Researcher: The site mixes exposed aromatic and aliphatic side chains with charges of both signs, so a binder must cover a greasy patch while accommodating its polar neighbours. The target is an XRE-family HTH domain DNA-binding transcriptional regulator from Halarsenatibacter silvermanii.

Target sequence: MYYYYQKNRLDNLIKHRVERGLTQQDMADYLGMGRSTYQRKEYGENQFLLNESIILMLFFGEPFMDLFGDLFESFARMEVDKNS

Starting antibody Fv: VH: QVQLVESGGGVVQPGRSLRLSCAASGFRFKIYIMHWVRQAPGKGLEWVAIIEHFGKEKYYADSVKGRFTISRDNSKNTLHLQMNSLRAEDTAIYYCARERILTWTLRPSHALDVWGQGTTVTVSS VL: QSVLTQPPSVSEAPRQRVTISCSGSSSNIGSNGVNWYQQFPGKAPKLLIYYNNQRASGVSDRFSGSKSGTSASLAISGLQSEDEAYYYCAAWDSSTNSVVFGGGTKLTVL

This is the structural model for those sequences.
């Protein structure tokens, strides 16, 4: 079976992490998971649990959309495209 | 080896200032909430201040509000306490302490799992 | 005057069990985890128990913690002379946005 999907890579989360000098291992240690597990979630290959997302919001001190807004990219494009 | 080392204590007159430093080593300082706790001679522990990972949130004991400022430099793995308008009652050993991370709950622990050996501040005429 | 109330001292014979109480309010112990510290004279405090009943790394199972309502208790079984120290309880206080400590309890092993 073959499929195309748009990657929901969490570029906003990555930006906030990198700006603070944090590695994927640092985030994994903070969340109590393996580095590869964190990497897959940050790259949109797996999903963060709701509790994990809340922990990241509290850790960074950022609103949900500032960290996870990339999940809504398809919605934002649909809003623009519905008048074309 | 996980370690916290305080410095900058000394003897000063009332109304003067001191700046305490705490050097962290052996762990990823950036992912830890940090505290200052003090202990006056012959007395119990008194919490002084807390700073979150990136310095956006800070809280202080009422006895030091407006006079003390907690700060951190994550690039240098250091924690600081700027102490202004010092009073005799600020005389104490000052400890730098690390808050334990809980990975199984949303609640912060506020549990201090690593302590320095302290630096002594004496405020006297 | 400490926000959390502890007895100033407790004593008990070797190999016996002792408990140290810690009394607070709904804004601290009632709503937040309780932590316990051991301090020997001239030394920095050491975390014993965190989040009510979790032992810190390397802490003997002779130490246990519990919480009920707005009160907490530290129990030490099989008392040894090495257990002579000061013991402090602590918790976050949500009403003052601060950490509060008990006044400390001196444990003497008779």
């Amino acid at each position: 079976m073959y499929y195309y999907y748009q990657k929901n890579r969490l570029d906003n989360l990555i930006k906030h992490r990198v700006e603070r000098g944090l590695t994927q291992q640092d985030m994994a240690d903070y969340l109590g998971m393996g580095r590869s597990t964190y990497q897959r979630k940050e790259y949109g290959e797996n999903q963060f649990l709701l509790n994990e997302s809340i922990i990241l919001m509290l850790f960074f001190g950022e609103p949900f959309m500032d960290l996870f807004g990339d999940l809504f990219e398809s919605f934002a494009r649909m809003e623009v495209d519905k008048n074309s | 080896q996980v370690q916290l080392v305080e410095s900058g204590g000394g003897v000063v007159q009332p109304g003067r200032s001191l700046r305490l430093s705490c050097a962290a080593s052996g762990f990823r300082f950036k992912i830890y909430i940090m505290h200052w706790v003090r202990q006056a001679p012959g007395k119990g522990l008194e919490w002084v201040a807390i700073i979150e990972h990136f310095g956006k949130e800070k809280y202080y004991a009422d006895s030091v509000k407006g006079r003390f400022t907690i700060s951190r430099d994550n690039s240098k793995n250091t924690l600081h306490l700027q102490m202004n308008s010092l009073r005799a009652e600020d005389t104490a050993i000052y400890y730098c302490a690390r808050e334990r991370i809980l990975t199984w709950t949303l609640r912060p622990s506020h549990a201090l799992d690593v302590w320095g050996q302290g630096t002594t501040v004496t405020v006297s005429s | 005057q400490s926000v959390l109330t502890q007895p100033p001292s407790v004593s008990e014979a070797p190999r016996q069990r002792v408990t140290i109480s810690c009394s607070g309010s709904s804004s601290n112990i009632g709503s937040n985890g309780v932590n316990w510290y051991q301090q020997f004279p001239g030394k920095a405090p050491k975390l014993l128990i965190y989040y009510n009943n979790q032992r810190a790394s390397g802490v003997s199972d002779r130490f246990s913690g519990s919480k009920s309502g707005t009160s907490a208790s530290l129990a030490i079984s099989g008392l040894q002379s090495e257990d002579e120290a000061y013991y402090y309880c602590a918790a976050w206080d949500s009403s003052t946005n601060s950490v509060v400590f008990g006044g400390g309890t001196k444990l003497t092993v008779l």

Modeller: All structures and outcomes here are computed, not measured, and real binding may differ. Numbering is sequential along each chain. Binder residues carry their chain label, VH or VL; unlabelled residues are the target's.

Researcher: What does VH Lys30→Trp do?

Modeller: Predicted affinity decreases sharply. The lysine lies against Leu22 and hydrogen-bonds to the Gly21 backbone. A rigid indole probably cannot mimic that flexible reach, and the variant has no reliable placement.

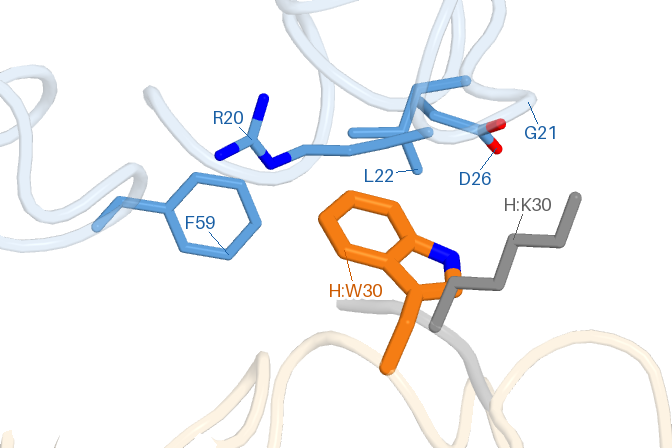
VH Lys30→Trp near Gly21 and Leu22, with the old side chain gray, the new one orange and target residues blue. Each close-up shows one of several predicted models, with close polar atoms joined by dashes; some don't hold up in repeat predictions, and the text doesn't count them.

Researcher: And VH Phe54→Tyr?

Modeller: It is predicted to impair binding severely. Phenylalanine nestles among Arg20, Leu22, Phe59 and Phe60. The variant's pose is uncertain, but burying a hydroxyl there may be costly.

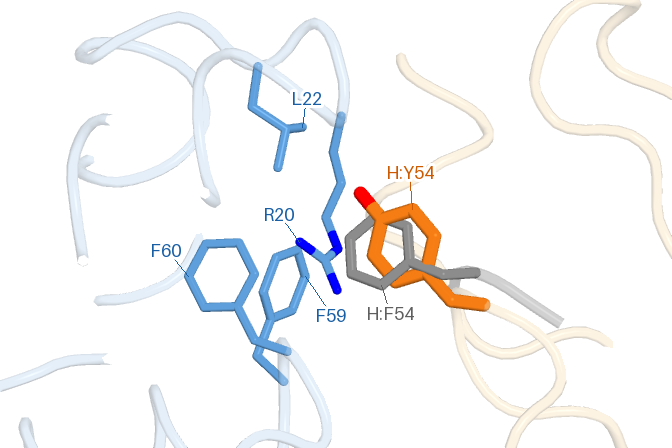
VH Phe54→Tyr beside Arg20, Leu22, Phe59 and Phe60.

Researcher: What about VH Phe54→Ile?

Modeller: Predicted affinity falls steeply, and no dependable pose emerges. A shorter, branched side chain presumably cannot replace the flat ring against Phe59 and Phe60.

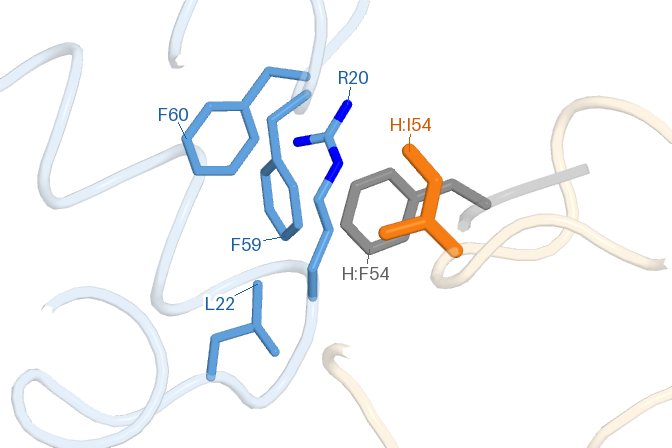
VH Phe54→Ile beside Arg20, Leu22, Phe59 and Phe60.

Researcher: Suppose VH Arg28→Thr accompanies VH Phe54→Val?

Modeller: The pair greatly impairs predicted binding, leaving the complex unresolved. Threonine cannot keep the arginine's salt bridge to Asp26, and valine lacks the ring; either loss could matter.

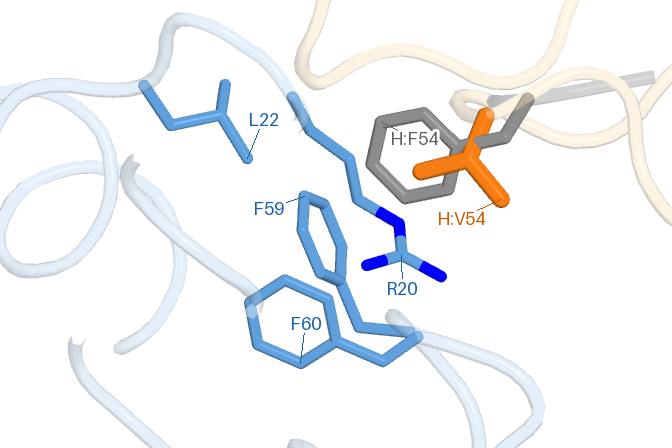
VH Phe54→Val with Leu22, Phe59 and Phe60.

Researcher: How do VH His53→Lys and VH Thr105→Leu fare?

Modeller: Predicted affinity is much lower. The histidine hydrogen-bonds to Tyr30 and rests against it and Phe59, whereas the threonine has no stable partner. Without a trustworthy pose or single substitutions, the cause stays open.

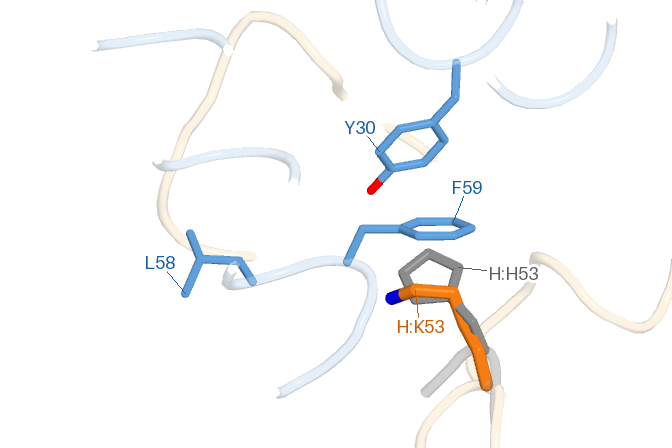
VH His53→Lys near Tyr30, Leu58 and Phe59.

Researcher: What happens with VH Ile101→Phe?

Modeller: It is predicted to improve binding, and replaces the starting design as the incumbent. Isoleucine contacts Tyr30; phenylalanine also reaches Asp29, so its broader face probably covers this helix better. Elsewhere, VH Lys30 gains a hydrogen bond to the Arg20 backbone.

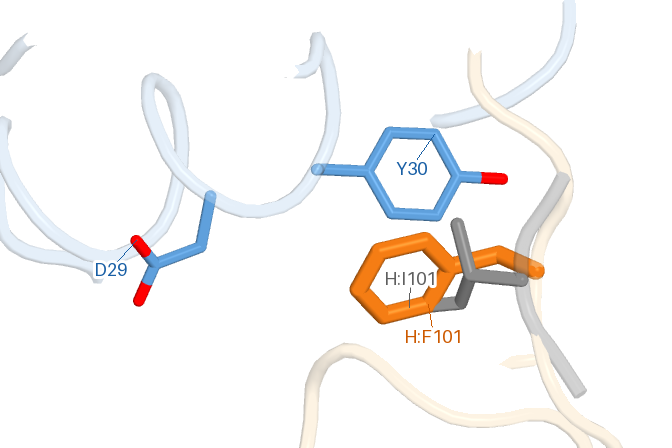
VH Ile101→Phe beside Asp29 and Tyr30.

Researcher: On that incumbent, what of VH Phe54→Val with VH Thr103→Ser?

Modeller: Expected affinity decreases greatly, and the docking becomes uncertain. The ring meets Arg20 and Phe59, the threonine Leu31 and Gly32. Both substitutions remove nonpolar surface, plausibly loosening the fit.

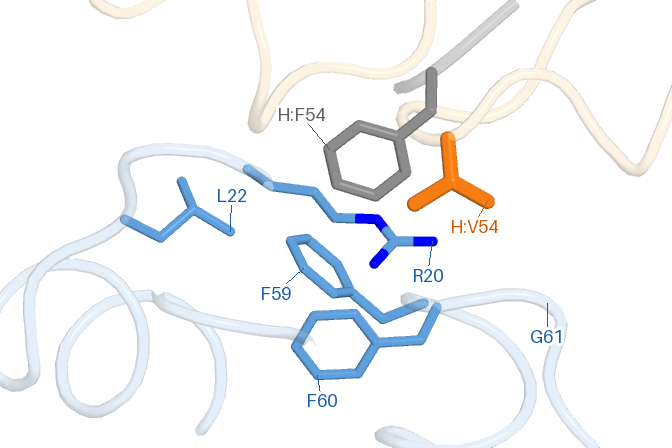
VH Phe54→Val near Arg20, Leu22 and Phe59.

Researcher: And VH His53→Trp with VH Leu106→Gln?

Modeller: Modelled binding is badly impaired, with no clear pose. Tryptophan may crowd the histidine's place by Tyr30 and Phe59, while glutamine brings a polar amide where leucine touches Ile54 and Ile55.

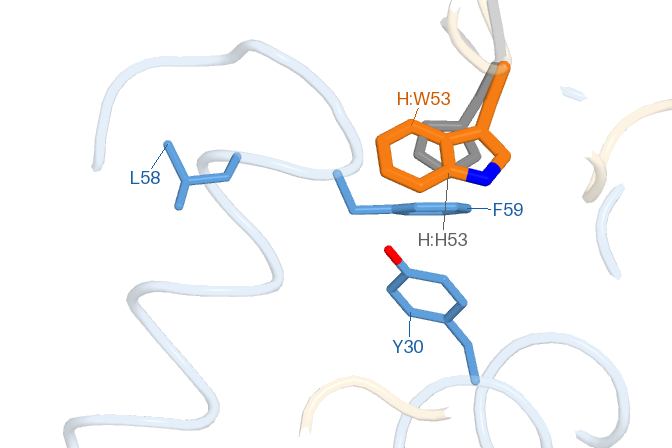
VH His53→Trp near Tyr30, Leu58 and Phe59.

Researcher: What does VH Arg28→His do alone?

Modeller: It causes a large decrease in predicted affinity. Arginine forms a salt bridge with Asp26 and hydrogen-bonds to the Gly21 backbone. Shorter and mostly neutral, histidine likely manages neither, though its placement is unreliable.

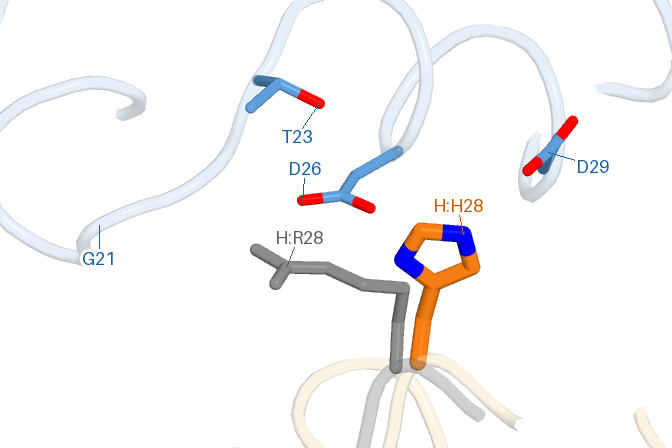
VH Arg28→His near Gly21 and Asp26.

Researcher: How about VH Lys56→Arg with VH Leu106→Ile?

Modeller: Predicted affinity increases, and both join the incumbent. Arginine hydrogen-bonds to the backbone of Phe59 and Phe60 instead of Phe60 and Gly61, loses the Glu62 salt bridge and stays near the like-charged Arg20. Isoleucine keeps Ile54 but not Ile55, and VH Lys30 loses its bond to Arg20. These contacts do not explain the gain.

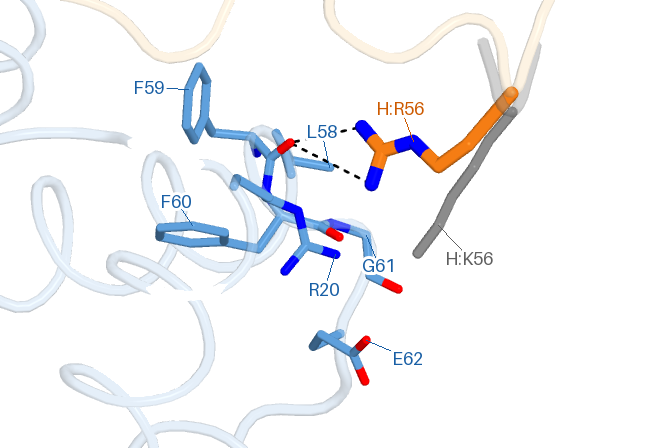
VH Lys56→Arg among Arg20, Phe59, Phe60, Gly61 and Glu62.

Researcher: What follows from VH His53→Leu with VH Arg56→Thr?

Modeller: Binding is predicted to be heavily impaired, and the arrangement is undetermined. Leucine cannot make the histidine's hydrogen bond to Tyr30, and threonine is probably too short to reach the backbone that arginine holds. This round cannot separate them.

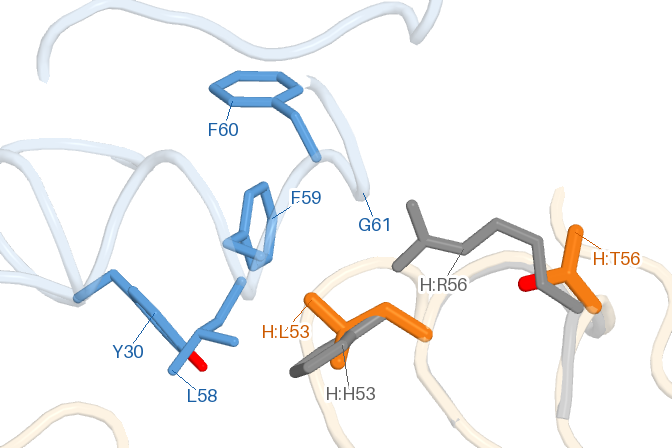
VH His53→Leu and VH Arg56→Thr laid onto the earlier design's pose, near Tyr30, Phe59 and Phe60.

Researcher: And VH Ile31→Leu with VH Phe54→Trp?

Modeller: Together they improve predicted binding and are carried forward. Leucine retains Phe59 and adds Asp26. Tryptophan keeps Arg20 and Phe59, adds Leu22 and hydrogen-bonds to the Phe59 backbone. Indole may offer an aromatic face with a better-placed donor than tyrosine's, but neither substitution is isolated.

Nearby, VH Lys30 switches its backbone bond from Gly21 to Arg20, VH Arg56 switches from Phe59 to Gly61 and gains the Glu62 salt bridge, and VH His53 stops resting on Tyr30.

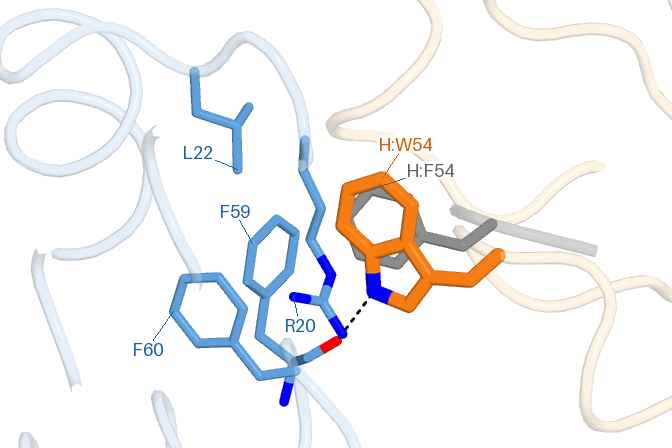
VH Phe54→Trp beside Arg20, Leu22, Phe59 and Phe60.

Researcher: What about VH Arg56→Thr by itself?

Modeller: Predicted affinity is essentially unchanged, so the incumbent keeps arginine. Threonine gives up the backbone bonds and salt bridge, perhaps offset by less repulsion from Arg20. This points to VH His53→Leu as the earlier culprit, although the background differs.

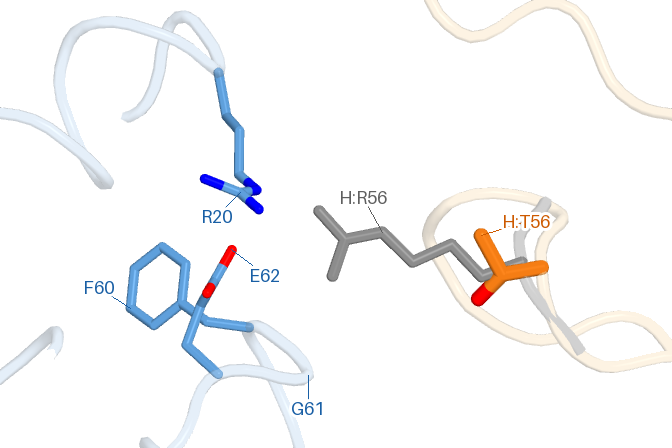
VH Arg56→Thr near Arg20, Phe60, Gly61 and Glu62.

Researcher: How do VH Leu31→Trp and VH Thr105→Phe compare?

Modeller: They markedly decrease predicted affinity and yield no credible pose. The leucine fits against Asp26 and Phe59, and the threonine only grazes Ile55; either position may lack room for a large ring.

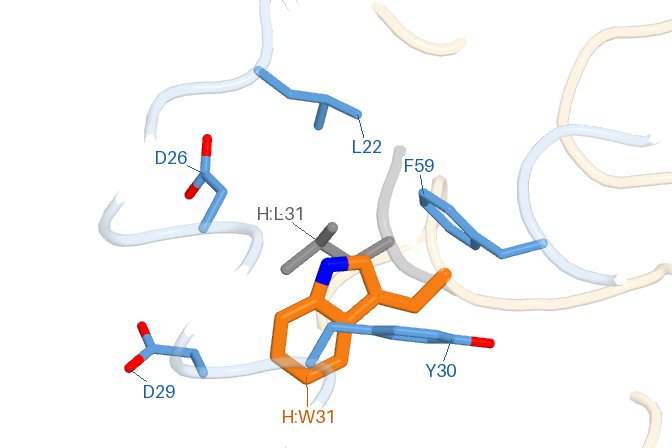
VH Leu31→Trp near Asp26, Tyr30 and Phe59.

Researcher: And VH Phe101→Met with VH Ile106→Thr?

Modeller: This round strongly impairs predicted binding. Methionine keeps Tyr30 but loses Asp29, and threonine abandons the isoleucine's contacts with Asn51, Ile54 and Ile55. VH Leu102 picks up Ile55, but VH Thr103 leaves Leu31 and Gly32, suggesting a poorer fit along the loop.

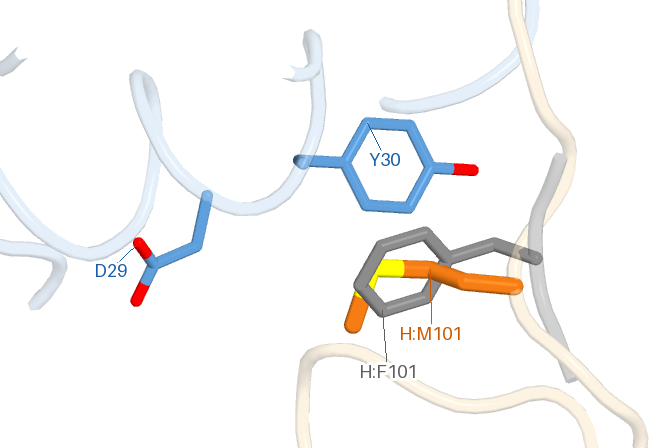
VH Phe101→Met beside Asp29 and Tyr30.

Researcher: What of VH His53→Phe with VH Thr103→Leu?

Modeller: Predicted affinity drops far below the incumbent's. Phenylalanine adds Tyr30 to the histidine's Phe59 contact, and VH Trp54 gains Phe60. However, leucine forfeits Leu31 and Gly32, merely brushing Tyr30 and Ile55, while VH Arg28 loses its Gly21 bond and close packing against Asp26. The losses apparently outweigh the gains.

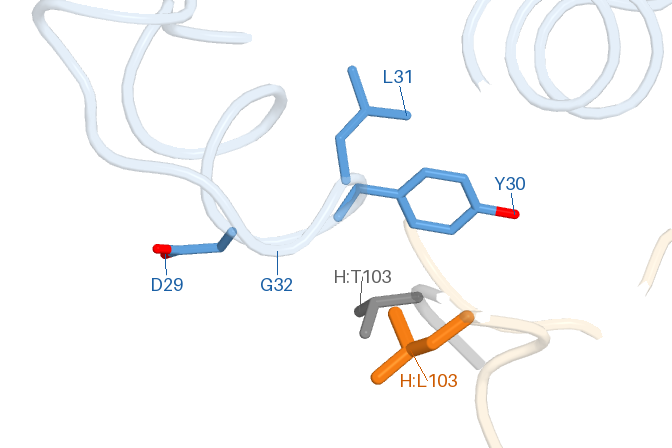
VH Thr103→Leu near Tyr30, Leu31 and Gly32.

Researcher: Which design is best overall?

Modeller: The one carrying VH Ile31→Leu, VH Phe54→Trp, VH Lys56→Arg, VH Ile101→Phe and VH Leu106→Ile, with VL unchanged. It is predicted to bind far better than the start, through a confidently modelled interface.

Its sequence: VH: QVQLVESGGGVVQPGRSLRLSCAASGFRFKLYIMHWVRQAPGKGLEWVAIIEHWGREKYYADSVKGRFTISRDNSKNTLHLQMNSLRAEDTAIYYCARERFLTWTIRPSHALDVWGQGTTVTVSS VL: QSVLTQPPSVSEAPRQRVTISCSGSSSNIGSNGVNWYQQFPGKAPKLLIYYNNQRASGVSDRFSGSKSGTSASLAISGLQSEDEAYYYCAAWDSSTNSVVFGGGTKLTVL

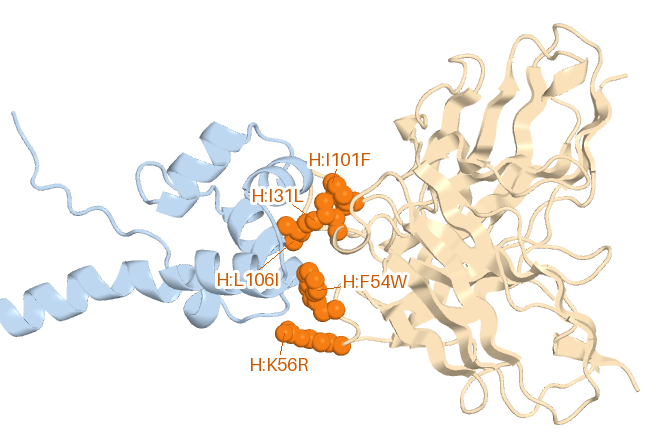
The final complex, with the target pale blue, the binder pale orange and side chains that differ from the start as orange spheres.

Researcher: So what does this target want?

Modeller: The predictions favor aromatics at two places: phenylalanine at VH 101 over Asp29 and Tyr30, the only gain isolated, and tryptophan at VH 54 against Arg20, Leu22 and Phe59. Medium aliphatic residues suit VH 31, by Phe59, and VH 106, by Ile54 and Ile55. They also favor keeping VH Arg28 for Asp26, VH Lys30 for the loop backbone, VH His53 beside Phe59 and VH Thr103 against Leu31 and Gly32. VH 56 is more forgiving.

They disfavor tyrosine or small branched residues at VH 54, histidine at VH 28 and tryptophan at VH 30. On evidence from paired substitutions only, they also argue against replacing VH His53 or VH Thr103, making VH 106 polar, or putting large rings at VH 31 and VH 105.